# Nanobody variants against ribosomal protein uS9c

The target was small ribosomal subunit protein uS9c from Euglenales.

Target sequence: MENVVKTKKETVGRRKSAIARINITTGNGEILINGKEFQSYMNNNPKYEILKSPLYLLGKEKDYNFNIKSMGGGLVGQSEAIKLGISRALCYIITDEEKRKLKEKGFLTRNSQCKERRKYGLKKARKASQFSKR

Starting nanobody (VHH), numbered sequentially along the chain: EVQLVESGGGLVQPGGSLTLSCAASGFTVSSYHMAWYRQAPGKKRELVAAIITEGIFIYMDSVKGRFTISRDNAKNSVYLQMNSLRAEDTAVYYCARLDEDSYDVLSWGQGTLVTVSS

Structure prediction before any mutation:
Amino acid sequence: MENVVKTKKETVGRRKSAIARINITTGNGEILINGKEFQSYMNNNPKYEILKSPLYLLGKEKDYNFNIKSMGGGLVGQSEAIKLGISRALCYIITDEEKRKLKEKGFLTRNSQCKERRKYGLKKARKASQFSKR
Amino acid sequence: EVQLVESGGGLVQPGGSLTLSCAASGFTVSSYHMAWYRQAPGKKRELVAAIITEGIFIYMDSVKGRFTISRDNAKNSVYLQMNSLRAEDTAVYYCARLDEDSYDVLSWGQGTLVTVSS
């Protein structure tokens, strides 16, 4: 009956052993995690506003509701997974220009993914690919 | 040792302006998310503004358009410019260094009192 705008699919954010599955709908900025208000889930830690940084970048902090299922890892890993998942969910509904803004700021990439060694002199030895088999 | 030392607080009339400073030592401010929090009497400590290492500025709705967070990497310092101050802005203001991944507060300053009163 009611015309509800929803994403076409559930999006996923991952950080180590933490997984967050996000459903986004039109709304007023409410975020639920495992049935709990975001602030309560984060133990009333004010950092939760900073985890909404992708929304702040786009000026859309009050435009959508998020229903999030979070599992695995500790609260730190879950927080990163949620941030990534929110960013990916936004990509299903925002303009290509807004997607580029998220990409430019690194919200759609895993910054800890596959870091190069920064040690002086070792960058010449690209055969360091063997080190990835540790 | 990590230290954050706030300064610049004081008494100011409604509509006035004040600049808070946070001098950091023991770490490089550009390598961390940095934030200002405040705590009014009888209230919980709340986020005011943050500068994220990605170069994004975050402001709570209550201060948006009136406050500006910035940093000076050469002086290893973070600032909060507060304009159009209101009685509701009266609080102890804290500089905070945040964990890059979790955004948990790793270090707090001692705080600097801002009083907005006629």

All complexes were modeled, and the binding outcomes drawn from them are predictions, not measurements.

## 1. D104L

D104L came out behind the starting design in the prediction and was dropped. Asp104, in the binder's CDR3, had formed a salt bridge with target Lys47, and with leucine there the nanobody could not be placed reliably. Removing the charge that paired with the lysine was a likely cause.

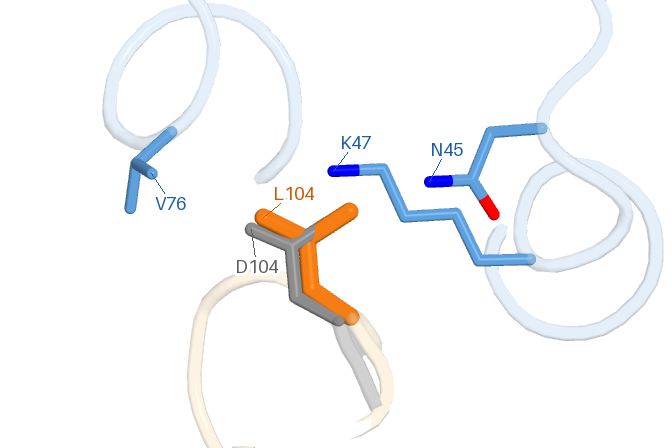
D104L laid onto the earlier design's pose, with the old side chain gray, the new one orange, and target Asn45, Lys47 and Val76 blue. Each close-up shows one of several predicted models, with close polar atoms joined by dashes; a bond that most other predictions lack is treated as absent in the text.

## 2. I56V

Computed binding went up with I56V, which became the current lead. In CDR2, Ile56 had rested against target Leu57 and Phe107. Valine, one carbon smaller, kept both contacts and added target Ser53 and Tyr56. The pose shifted, and binder Tyr103 gained a hydrogen bond to target Glu80. The shorter hydrophobic side chain may have let the loop settle more closely against this patch.

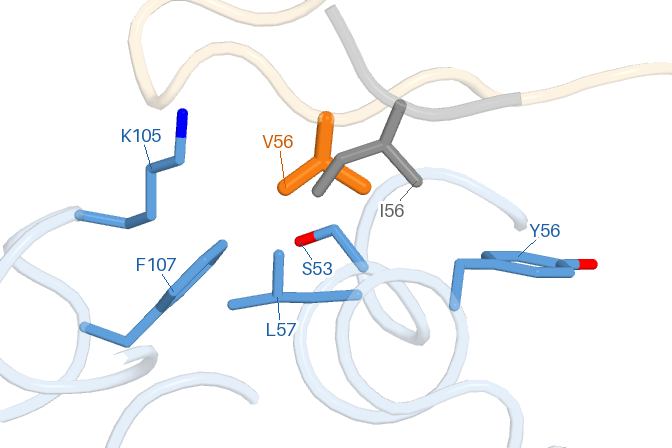
I56V with target Ser53, Tyr56, Leu57, Lys105 and Phe107.

## 3. V56Y/D104F

The V56Y/D104F variant underperformed the current lead by a wide margin in silico. Aromatic rings replaced both the binder's compact Val56 and its Asp104, the partner of target Lys47, and no dependable complex emerged. Crowding and a lost salt bridge were both plausible, but this variant could not separate them.

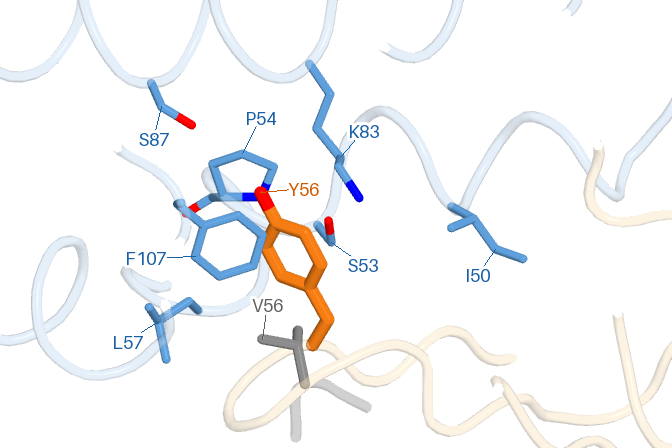
V56Y laid onto the earlier design's pose, with target Ile50, Ser53, Pro54, Leu57, Lys83, Ser87 and Phe107.

## 4. Y103R

With Y103R, computed binding fell sharply. Tyr103 in CDR3 had lain against target Lys47, Tyr48 and Ile50 while hydrogen bonding to Glu80. The arginine variant had no trustworthy pose. Although arginine can pair with glutamate, it probably replaced the ring's packing poorly and brought positive charge near target Lys47.

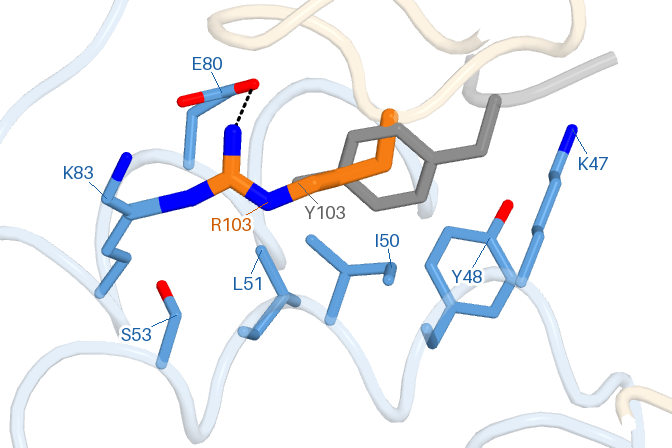
Y103R with target Lys47, Tyr48, Ile50, Leu51, Ser53, Glu80 and Lys83.

## 5. E54M/Y103F

E54M/Y103F finished far behind the current lead in the prediction. Glu54 in CDR2 had made a salt bridge with target Lys83 and leaned on Lys105 and Phe107. Methionine removed that charge, while phenylalanine removed the hydroxyl linking binder Tyr103 to target Glu80. The variant's placement was uncertain, and either polar loss, or both, could have been responsible.

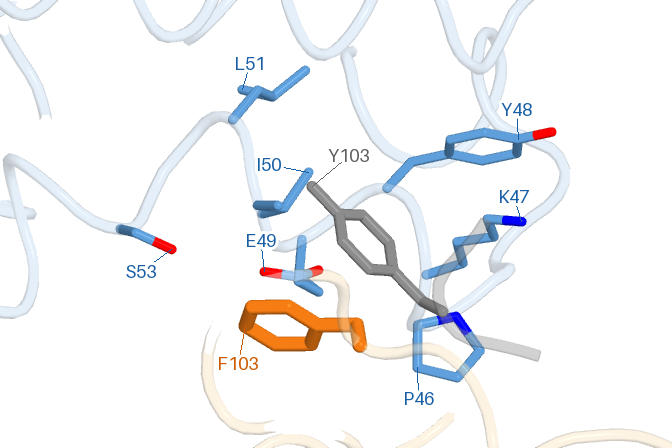
Y103F with target Pro46, Lys47, Tyr48, Glu49, Ile50, Leu51 and Ser53.

## 6. D104E

The conservative substitution D104E underperformed in silico. Glutamate retained the charge that binder Asp104 had offered target Lys47, yet the modeled complex was unreliable. Alongside D104L, this suggested that the position needed aspartate's short reach as well as its charge.

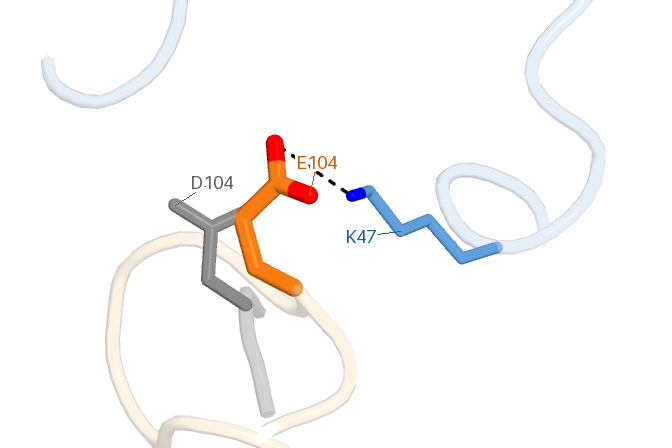
D104E with target Lys47.

## 7. S31Y

S31Y left computed binding essentially unchanged and was not kept. Ser31 in CDR1 had no consistent contact with the target, whereas tyrosine reached target Arg117 in a shifted pose. Aromatic rings can pack well against arginine, but this added contact brought no evident advantage.

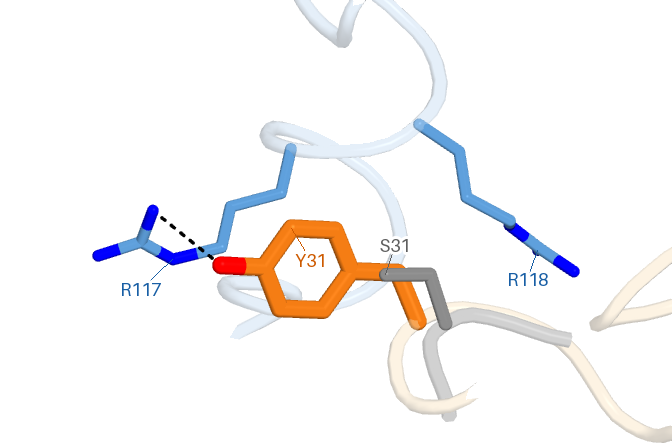
S31Y with target Arg117 and Arg118.

## 8. F57I

F57I came out about level in the prediction, so the current lead stood. Both phenylalanine and isoleucine at this CDR2 position only grazed target Tyr56, consistent with a side chain that contributed little directly.

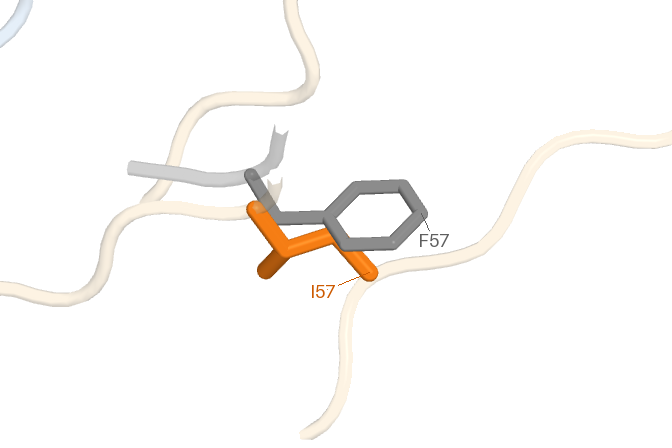
F57I, with no target residue near enough to be drawn.

## 9. E54I/D101R

Computed binding dropped steeply for E54I/D101R. Binder Glu54 had paired with target Lys83, and Asp101 in CDR3 with target Arg15. The variant erased one negative charge, reversed the other and yielded no credible pose. A poorer match to these basic target residues seemed likely, though neither substitution could be blamed alone.

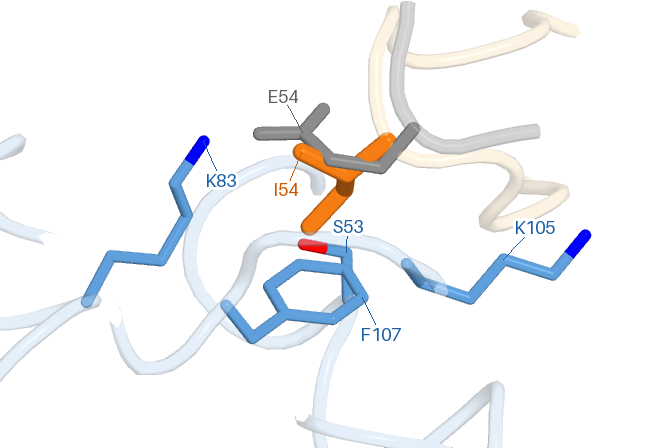
E54I laid onto the earlier design's pose, with target Ser53, Lys83, Lys105 and Phe107.

## 10. E100T

E100T outperformed the current lead in silico and was carried forward with I56V. Glu100 in CDR3 had only brushed target Glu80, whereas threonine made a hydrogen bond to target Arg118. The gain may have come from that bond, from removing a negative charge near the target's glutamate, or from both.

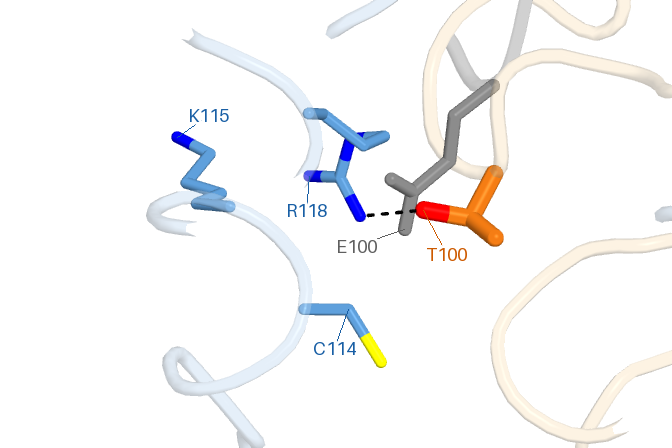
E100T with target Cys114, Lys115 and Arg118.

## 11. Y59N/L98V

Y59N/L98V came out ahead in the prediction and became the current lead. Before and after, position 59 in CDR2 scarcely met target Tyr56, and position 98 in CDR3 scarcely met target Ile50.

The contact changes lay elsewhere. Binder His33 gained packing against target Ile50 as binder Ile52 lost it. Binder Glu54 added a backbone hydrogen bond to target Lys105, and binder Asp61 a salt bridge with target Lys62. An indirect adjustment of the loops was plausible, but neither substitution could be credited separately.

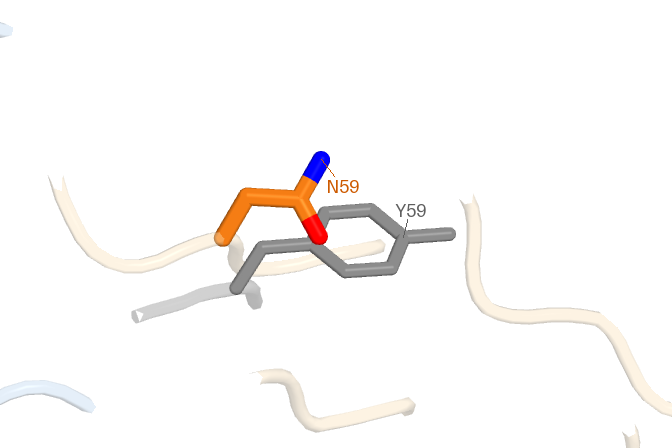
Y59N, with no target residue close enough to show.

## 12. F57P/V98L

With F57P/V98L, computed binding rose, and this variant, which restored the binder's original Leu98, took over as the current lead. Both positions stayed marginal, 57 beside target Tyr56 and 98 beside target Ile50.

Binder Ala50 and Ile52 gained packing against target Ile50, and binder Ile58 against target Glu49. Meanwhile, binder Val56 lost target Ser53, and binder Asp61 lost its bridge to target Lys62. Proline restricts the backbone and might have shaped CDR2 favorably, but its effect was not isolated from the reversion.

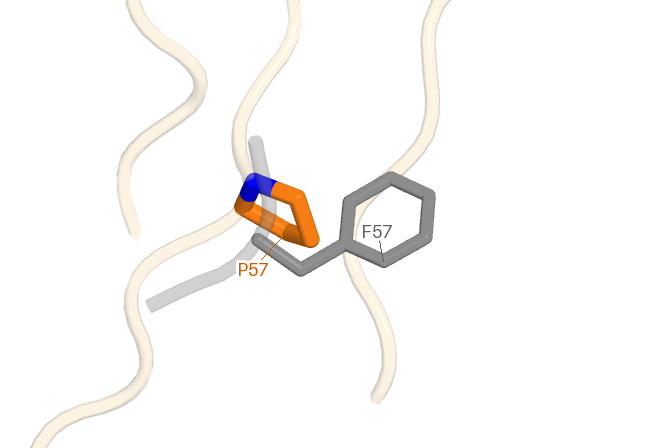
F57P, with no target residue within drawing range.

## 13. E54D

E54D fell far behind the current lead in the prediction. Binder Glu54 had bridged to target Lys83 and rested against Lys105 and Phe107, but aspartate gave no convincing complex. Since the charge was preserved, the shorter side chain probably could not span the same contacts.

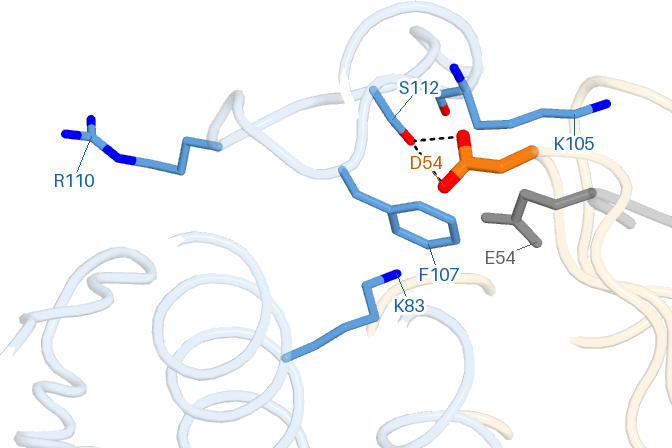
E54D with target Lys83, Lys105, Phe107, Arg110 and Ser112.

## 14. V56Y

On its own, V56Y underperformed heavily in silico. Binder Val56 had nestled against target Tyr56, Leu57 and Phe107, while tyrosine left the pose unresolved. Given that valine had also beaten isoleucine, the site appeared to have little room for bulk.

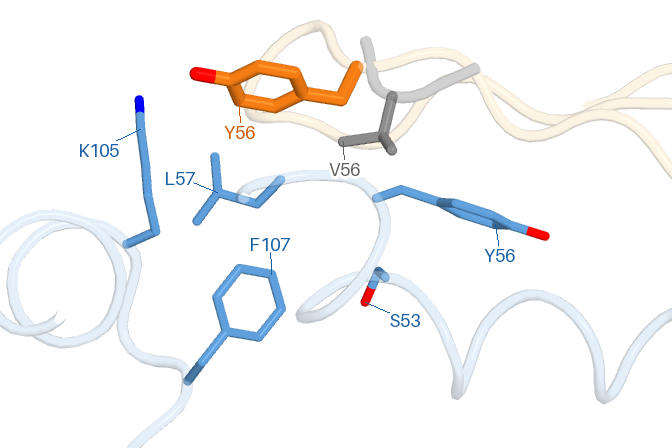
V56Y with target Ser53, Tyr56, Leu57, Lys105 and Phe107.

## 15. V56T

Computed binding went down with V56T, and valine was retained. Threonine still touched target Tyr56 and Leu57 but lost Phe107. The pose shifted, binder His33 and Ile52 lost their packing against target Ile50, and binder Glu54 lost its salt bridge with target Lys83. Threonine resembles valine in size, so its polar hydroxyl was probably a poor fit for this hydrophobic patch.

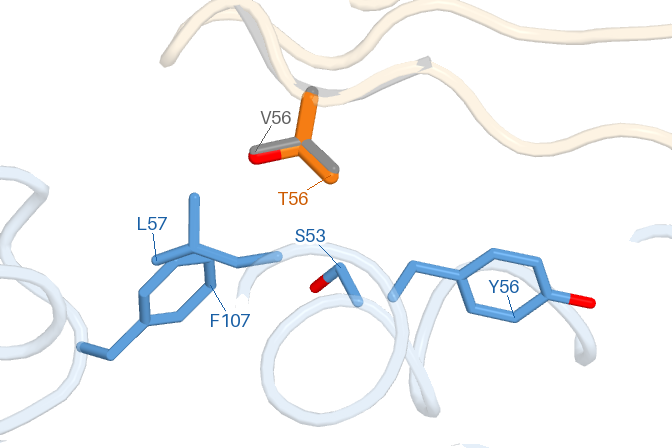
V56T, with the old binder laid onto the new pose, beside target Ser53, Tyr56, Leu57 and Phe107.

## The final design and what the target favors

Variant 12 was the best overall and came out far ahead of the start in the prediction. It carried I56V/F57P/Y59N/E100T, and its interface was modeled with moderate confidence.

Final sequence: EVQLVESGGGLVQPGGSLTLSCAASGFTVSSYHMAWYRQAPGKKRELVAAIITEGVPINMDSVKGRFTISRDNAKNSVYLQMNSLRAEDTAVYYCARLDTDSYDVLSWGQGTLVTVSS

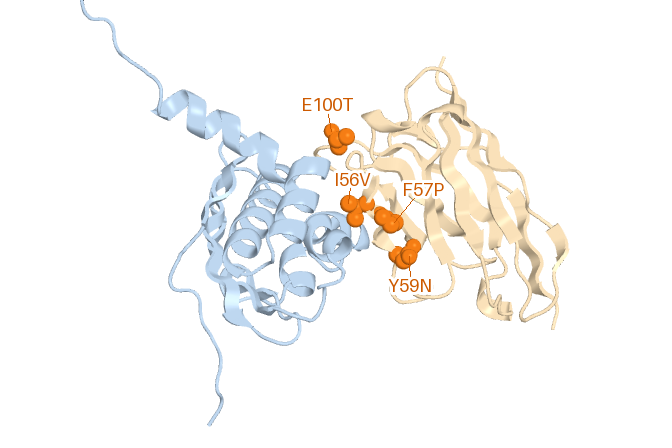
The whole final complex, with the target pale blue, the binder pale orange and side chains that differ from the start as orange spheres.

The predictions favored a largely hydrophobic binder surface against the target's helices. Binder His33, Ala50, Ile52 and Ile58 gathered around target Ile50, and framework Met60 met target Glu49, although none of these was varied. Binder position 56 did best with small, nonpolar valine against target Tyr56, Leu57 and Phe107. At binder position 103, the models favored tyrosine, which combined ring packing with a hydrogen bond to target Glu80.

Around that core, the predictions favored acidic binder residues facing basic target residues: Glu54 with Lys83, Asp104 with Lys47, and Asp101 with Arg15 and Lys16, though Asp101 was never substituted alone. They disfavored exchanging aspartate and glutamate at binder positions 54 and 104, removing the paired charges, placing arginine at 103, or adding bulk or polarity at 56. Peripheral binder positions 31, 57, 59, 98 and 100 were more accommodating of change.